A minibinder for a Streptomyces transglycosylase

The binder covers a largely hydrophobic surface on a Streptomyces transglycosylase SLT domain-containing protein. Helices supply tyrosine, leucine and methionine side chains, while neighbouring loops add a tryptophan, prolines and polar groups.

Target sequence: MSSAQYSCLSNVVYRESSWDPFATNSSSGAYGLFQALPGSKMESAGSDWRTNPLTQMRWGISYMNSRYGSPCDAWYFWQKNGWY

Starting binder: DEEEEEIEKELFRAFVNLMANDLIERLKEIIKKLEKKDDEKSKKAKKKAEKLIKSFRKLMRMARSGDYGDFDKMQKEALKLIKDFLKILKSQ

This is the structural model for those sequences.
């Protein structure tokens, strides 16, 4: 992953959770570094998704690649919409 | 599995470097705001932020060295530093 993609990844994570792997949106129930909805989606990357930021990172990178094509595509979508 | 272990170490280094670099820059922004104030609360908060920057830099050095003999300990330290950042952020 290029340094530009890492920078975009960092921007998404900060806006979604402020790097808090326990971040919970009380309205939607979105959870973790990437605000997965539901948080249990991250179980595909590991059973310890509730507490392990590396499991959340694996899931989030995979999600952004598969859904948007790259972390930067996800970040540009976020900037336009305020969500991703 | 040695290959899976190496991937996990690479992911951990990436996590620490991305998180620490981002939060250090955010702490520098907070310090700039605190420098404009003269009260004792602001002086204490600035000192905490400066100490936290040093702690994040130390964590990055440890992750870069490649010695993951106590991976759980390093991960717990990362989470502790994030909690400390959140406390500073919430006080702003």
């Amino acid at each position: 992953m290029s340094s530009a993609q890492y920078s975009c990844l960092s921007n998404v994570v900060y806006r979604e959770s402020s790097w808090d792997p326990f971040a919970t949106n009380s309205s939607s129930g979105a959870y973790g570094l990437f605000q997965a909805l539901p948080g249990s989606k991250m179980e595909s990357a590991g059973s310890d998704w509730r507490t392990n930021p590396l499991t959340q990172m694996r899931w989030g990178i995979s999600y952004m690649n598969s859904r948007y094509g790259s972390p930067c595509d996800a970040w540009y979508f976020w900037q336009k919409n305020g969500w991703y | 599995d040695e290959e899976e272990e190496e991937i996990e170490k690479e992911l951990f280094r990436a996590f620490v470097n991305l998180m620490a670099n981002d939060l250090i820059e955010r702490l520098k922004e907070i310090i700039k705001k605190l420098e404009k104030k003269d009260d004792e609360k602001s002086k204490k908060a600035k000192k905490k932020a400066e100490k936290l920057i040093k702690s994040f830099r130390k964590l990055m050095r440890m992750a870069r060295s490649g010695d993951y003999g106590d991976f759980d300990k390093m991960q717990k330290e990362a989470l502790k530093l994030i909690k400390d950042f959140l406390k500073i952020l919430k006080s702003q």

The binder's first helix lies across target Tyr6, Tyr14, Trp19 and Leu54, and its third helix runs past target Asp20, Pro21 and Pro53. Nothing here is measured in a laboratory: structures and outcomes alike are computed predictions. Each design makes swaps in the binder and is compared with the reference, the best design so far.

1. Are I82V and L89A together deleterious to binding? Binder Ile82 grazes target Trp19 and Asp20, and binder Leu89 grazes target Tyr14 and Ser18. Result: Yes, they are predicted to be deleterious. Val82 settles against target Trp19 and Asp20, while Ala89 has no lasting contact. Trimming both side chains may sacrifice useful bulk, but their effects cannot be separated.

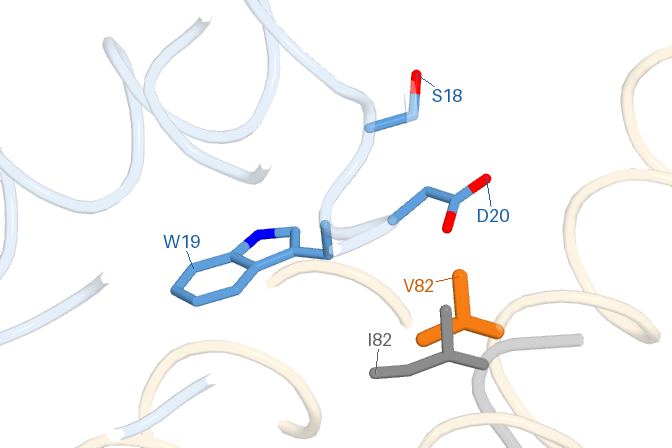
The I82V swap beside target Ser18, Trp19 and Asp20, with the old side chain gray, the new one orange and target residues blue. Each close-up shows one of several predicted models, with close polar atoms joined by dashes; the text counts only contacts that most of the models share.

2. Does binding get worse or better with L79P and F85P? Binder Leu79 rests on target Pro21 and Pro53, and binder Phe85 on target Tyr14. Result: Worse, the prediction says. No reliable bound arrangement emerges. Proline lacks the backbone hydrogen that helices use for hydrogen bonding, so two prolines probably distort the third helix.

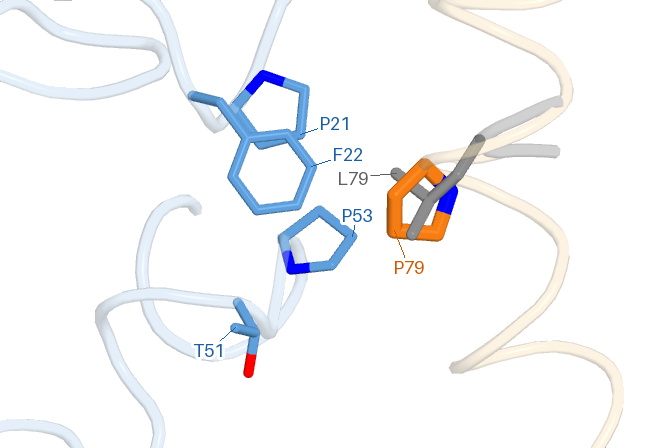
L79P with target Pro21, Phe22 and Pro53.

3. Does L79R improve binding, or is it a liability? Binder Leu79 sits against target Pro21 and Pro53. Result: It is a predicted liability. Arg79 touches target Phe22 instead of the prolines, whose nonpolar rings probably suit leucine better than a long, charged side chain.

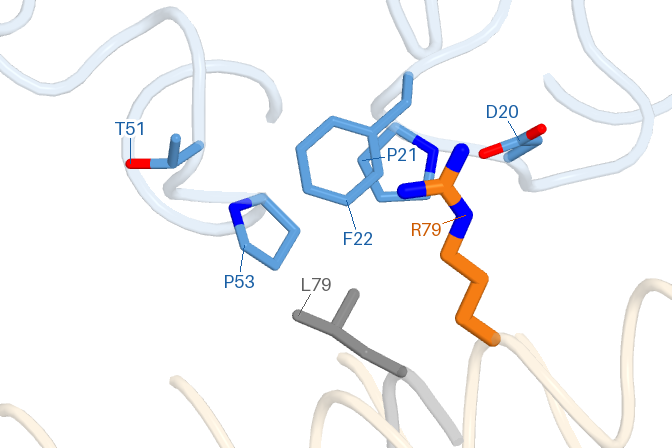
L79R with target Pro21, Phe22 and Pro53.

4. Does L79D make the binder hold the target better? It replaces the same leucine, which covers target Pro21 and Pro53. Result: No, modelled binding is worse. The binder cannot be placed with confidence. Since both charges fare poorly, the likely problem is the loss of a hydrophobic side chain.

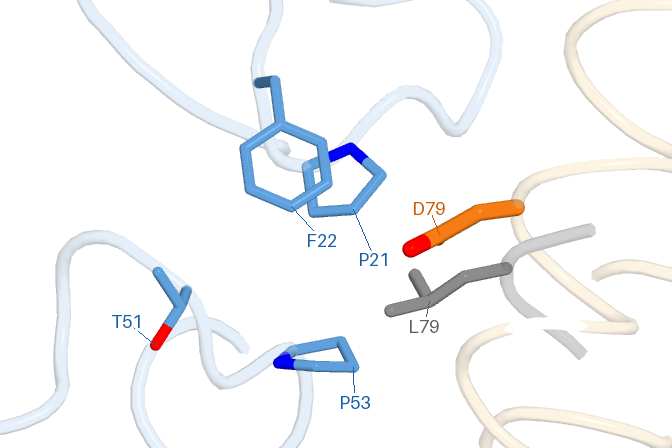
L79D with target Pro21, Phe22 and Pro53.

5. Does F15Q gain or lose affinity? Binder Phe15 nestles among target Trp19, Pro53, Leu54 and Met57. Result: It loses a great deal of predicted affinity. The complex has no dependable pose. A flexible, polar amide is probably a poor substitute for a ring in this greasy hollow.

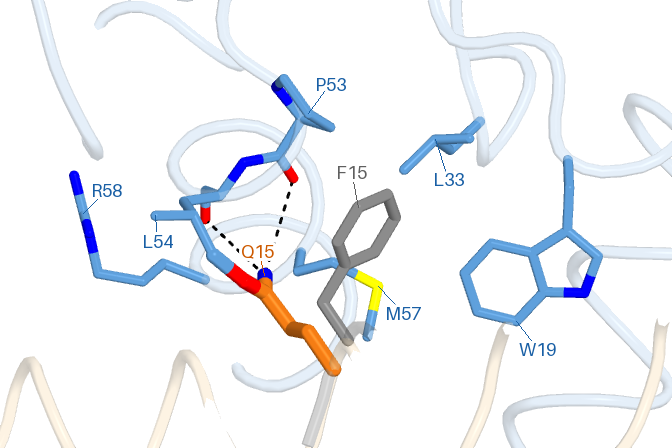
F15Q with target Trp19, Pro53, Leu54 and Met57.

6. Is L18F deleterious to binding? Binder Leu18 touches target Tyr6 and Trp19. Result: Yes, it is computed to be deleterious. Phe18 keeps target Tyr6 but loses Trp19, suggesting that leucine's shape fits between these aromatics better than a rigid ring does.

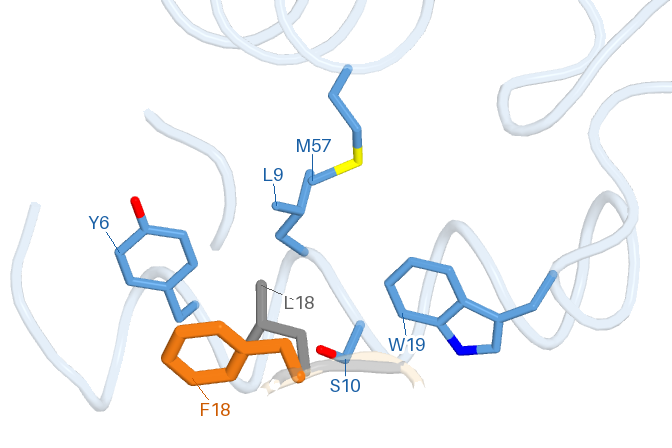
L18F with target Tyr6 and Trp19.

7. Is binding worse or better with F15H? Binder Phe15 contacts target Trp19, Pro53, Leu54 and Met57. Result: Worse, by prediction. His15 keeps these partners except Met57, and binder Leu86 leaves target Asp20. The drop is milder than with glutamine, so a ring seems to help, though a smaller, polar one falls short.

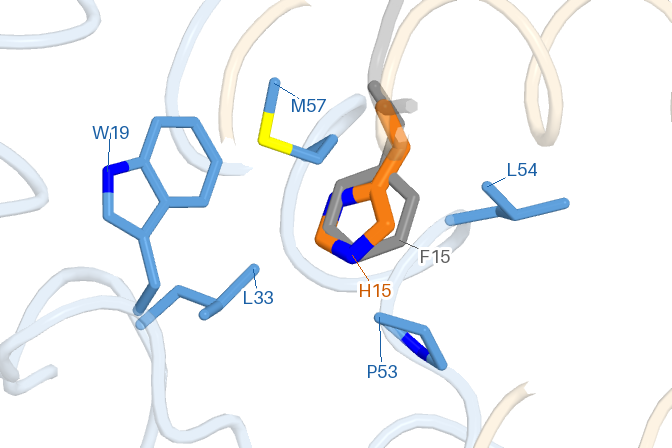
F15H with target Trp19, Pro53, Leu54 and Met57.

8. Is L11Y an improvement or a liability? Binder Leu11 lies against target Leu54, Met57 and Arg58. Result: A liability, in the model. Tyr11 retains only target Arg58, perhaps because its ring is too large to tuck against the two hydrophobic residues.

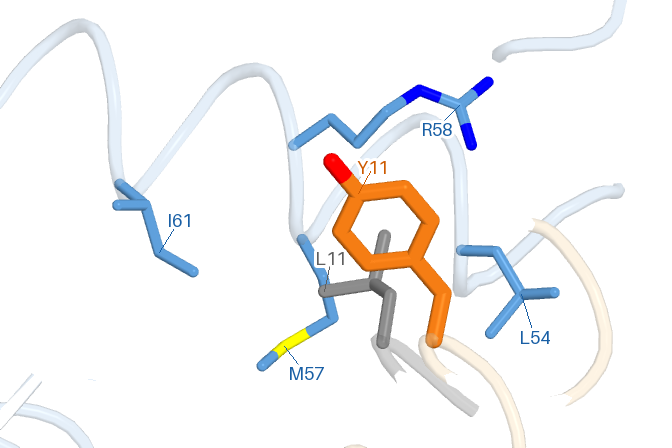
L11Y with target Leu54, Met57 and Arg58.

9. Does D22Y strengthen binding? Binder Asp22 hydrogen-bonds to target Trp19. Result: No, binding is expected to weaken. Tyr22 leans on target Tyr14, and binder Ile82 picks up target Pro21, but the hydrogen bond disappears. The added packing apparently cannot replace a carboxylate suited to accepting a bond from tryptophan's ring NH.

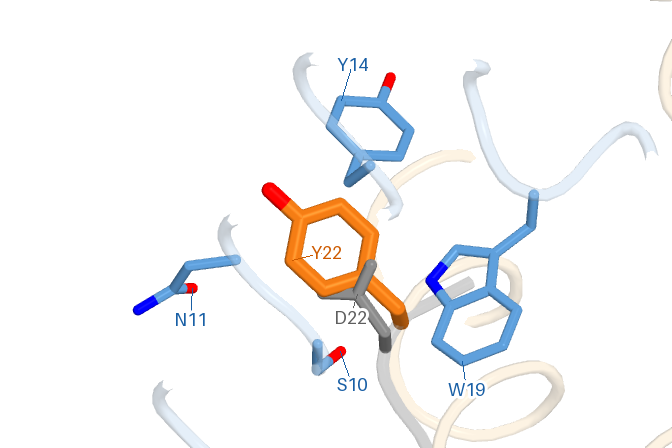
D22Y with target Tyr14 and Trp19.

10. Does L89K gain or lose affinity? Binder Leu89 only brushes target Tyr14 and Ser18. Result: It gains predicted affinity, and this design becomes the reference. Lys89 hydrogen-bonds to target Ser18, and binder Arg26 adds a hydrogen bond to target Asn11. A long side chain with a polar tip probably makes better use of this edge than leucine.

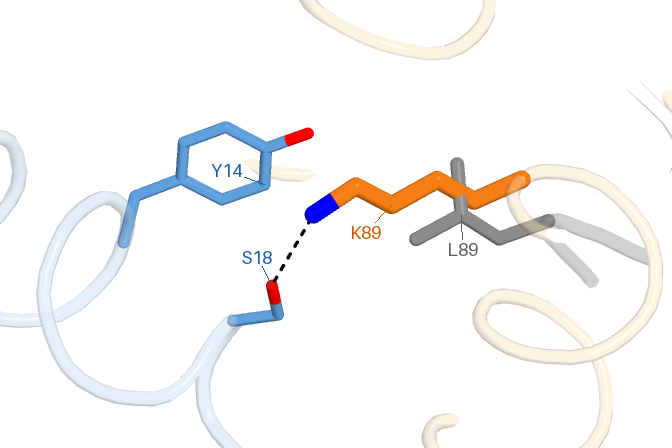
L89K with target Tyr14 and Ser18.

11. Are L18V and F85M deleterious as a pair? Binder Leu18 contacts target Tyr6 and Trp19, while binder Phe85 meets target Tyr14. Result: Yes, the model finds them deleterious. Val18 keeps both partners and adds target Ser10, but Met85 makes no persistent contact, and binder Arg26 loses its bond to target Asn11. Lost aromatic packing may matter, as may valine's weak helix preference; neither is isolated.

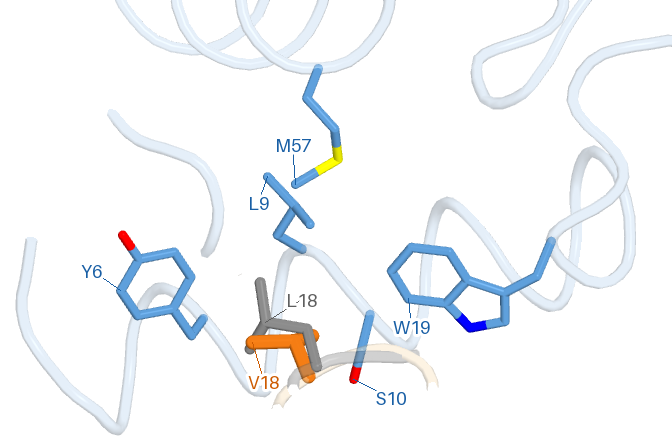
L18V with target Tyr6, Ser10 and Trp19.

12. Does F12M make binding worse or better? Binder Phe12 rests on target Leu54. Result: Neither, according to the prediction, so the reference stays. Met12 covers the same leucine, and binder Gln75 gains a hydrogen bond to the backbone of target Thr51. Hydrophobic contact seems sufficient here without a ring.

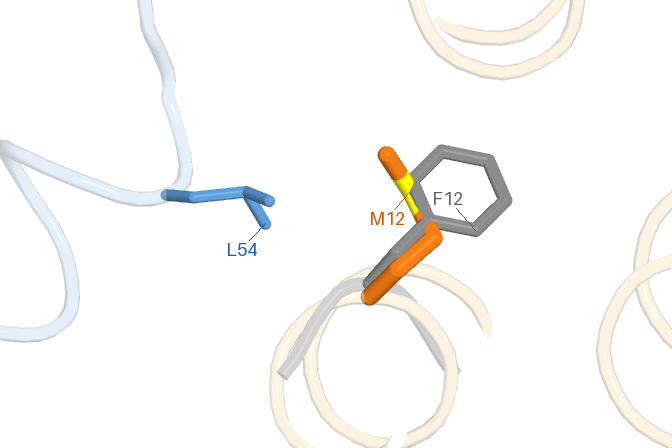
F12M with target Leu54.

13. Do I82V and L86R improve binding, or are they a liability? In the reference, binder Ile82 touches target Trp19, and binder Leu86 touches target Asp20. Result: Together they are a predicted liability. Arg86 forms a salt bridge with target Asp20, and Val82 meets target Trp19 and Asp20, while binder Phe71 loses its contact with target Leu54. These changes do not clearly explain the drop, and a new salt bridge is evidently no guarantee.

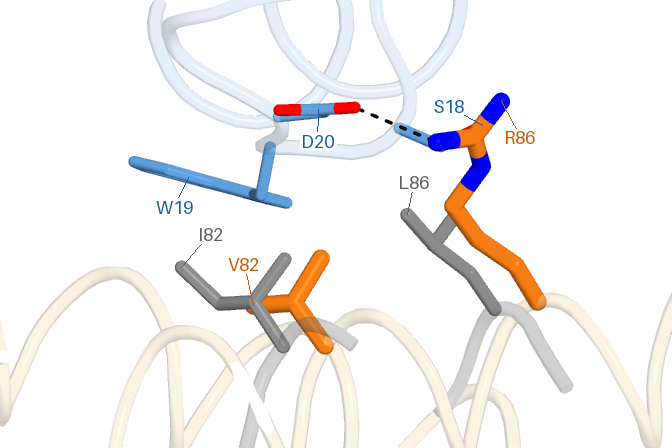
I82V and L86R with target Ser18, Trp19 and Asp20.

14. Do L11F and F85L make the binder bind better? Binder Leu11 now contacts target Leu54 and Arg58, and binder Phe85 contacts target Tyr14. Result: No, computed binding is far worse. Phe11 keeps only target Arg58, as tyrosine did, and Leu85 hardly reaches target Tyr14. Binder Lys89 shifts its hydrogen bond from target Ser18 to Tyr14. Packing probably suffers at both swapped sites, in unknown proportions.

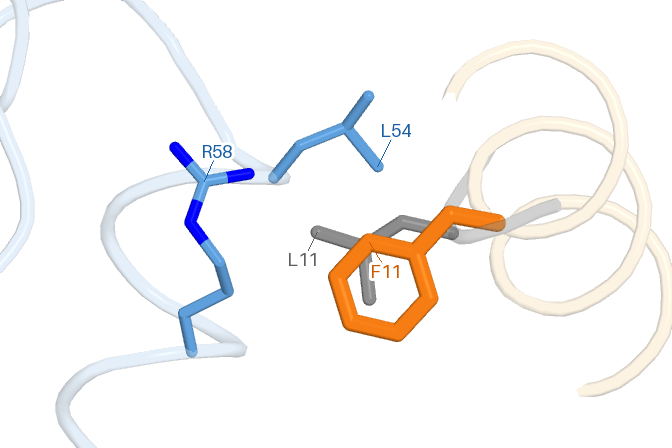
L11F with target Leu54 and Arg58.

15. Does L86Q gain or lose affinity? Binder Leu86 lies against target Asp20. Result: It gains modelled affinity and becomes the reference, keeping Lys89. Gln86 hydrogen-bonds to the backbone of target Ser18. Binder Ile82 trades target Trp19 for Pro21, and binder Arg26 gives up its bond to target Asn11. A neutral amide probably suits this polar loop better than leucine.

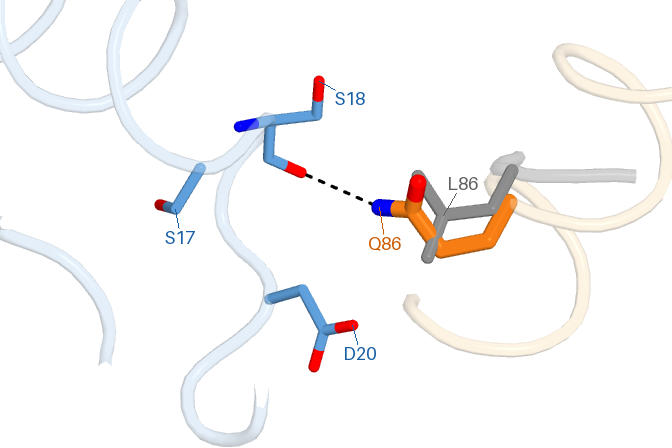
L86Q with target Ser17, Ser18 and Asp20.

16. Is L11I deleterious to binding? Binder Leu11 sits on target Leu54 and Arg58. Result: Yes, a loss is predicted. Ile11 keeps both partners, so the contacts do not explain it. Isoleucine branches nearer the backbone, which may suit the helix or the local fit less well.

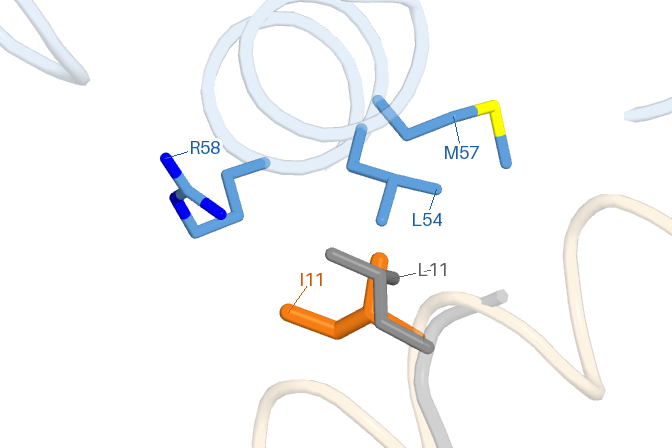
L11I with target Leu54, Met57 and Arg58.

17. Does binding get worse or better with A14L and R26K? Binder Ala14 has no consistent target contact in the reference, and binder Arg26 lies on target Tyr14. Result: Better, the model predicts, and both swaps join the reference. Leu14 reaches target Tyr6, while Lys26 stays on target Tyr14. Binder Phe15 also gains target Leu33, and binder Leu18 gains target Leu9. Fuller hydrophobic packing is a plausible reason, but neither swap is tested alone.

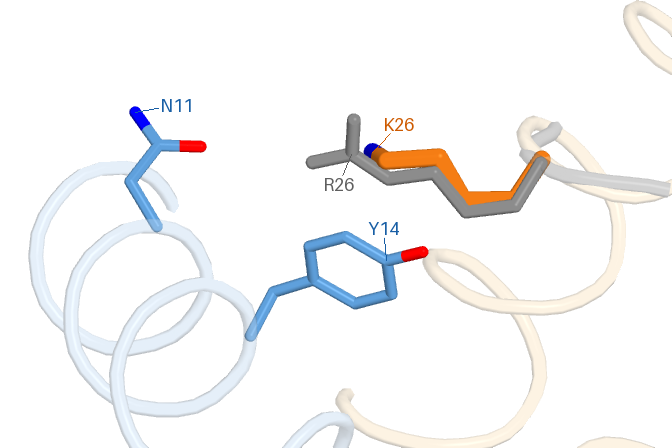
R26K with target Asn11 and Tyr14.

18. Does I82T improve binding, or is it a liability? Binder Ile82 now rests on target Asp20 and Pro21. Result: Neither; it is predicted to be about neutral and is not kept. Thr82 only skims target Trp19 and Pro21, suggesting that close packing here contributes little.

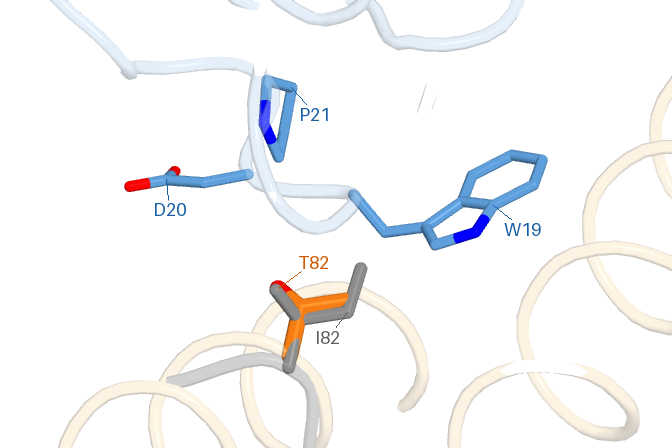
I82T with target Trp19, Asp20 and Pro21.

19. Does L23F make the binder bind better? Binder Leu23 touches target Tyr14 and Trp19. Result: No, predicted binding falls sharply. Phe23 keeps both and adds target Ser18, and other first-helix residues gain contacts, but binder Phe85 loses target Tyr14. The larger ring may crowd Phe85 out, so extra contacts need not mean a better fit.

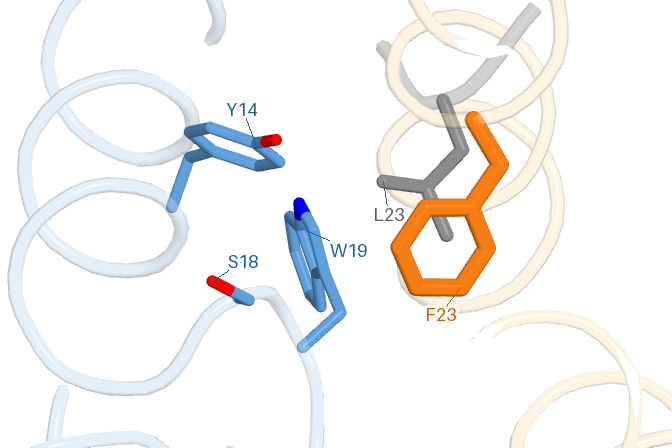
L23F with target Tyr14, Ser18 and Trp19.

The best overall is design 17, which carries A14L, R26K, L86Q and L89K. Its modelled interface is confident, and it is predicted to bind far better than the starting design.

Final binder: DEEEEEIEKELFRLFVNLMANDLIEKLKEIIKKLEKKDDEKSKKAKKKAEKLIKSFRKLMRMARSGDYGDFDKMQKEALKLIKDFQKIKKSQ

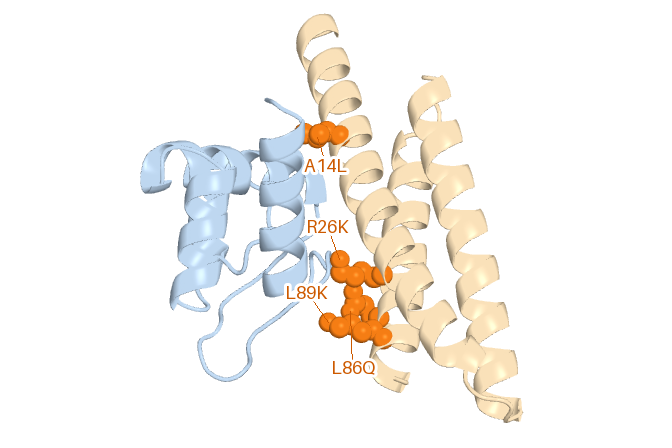
The final complex, with the target pale blue, the binder pale orange and side chains that differ from the start shown as orange spheres.

For this target, the predictions favor a closely fitted hydrophobic core with hydrogen bonds along its edge. Binder Phe15 fills the hollow around target Trp19 and Met57, supported by leucines at binder positions 11, 18, 23 and 79. Binder Asp22 supplies a hydrogen bond to target Trp19, and binder Gln86 and Lys89 bond to target Ser18. Binder Leu14 with Lys26 is favored as a pair. Binder Phe85 seems worth keeping against target Tyr14, although it is only ever changed alongside another residue. Binder position 12 tolerates methionine, and position 82 tolerates threonine.

In the binder, the predictions argue against polar side chains at 15, charges at 79, aromatic rings at 11, 18, 22 or 23, isoleucine at 11, and prolines within the third helix.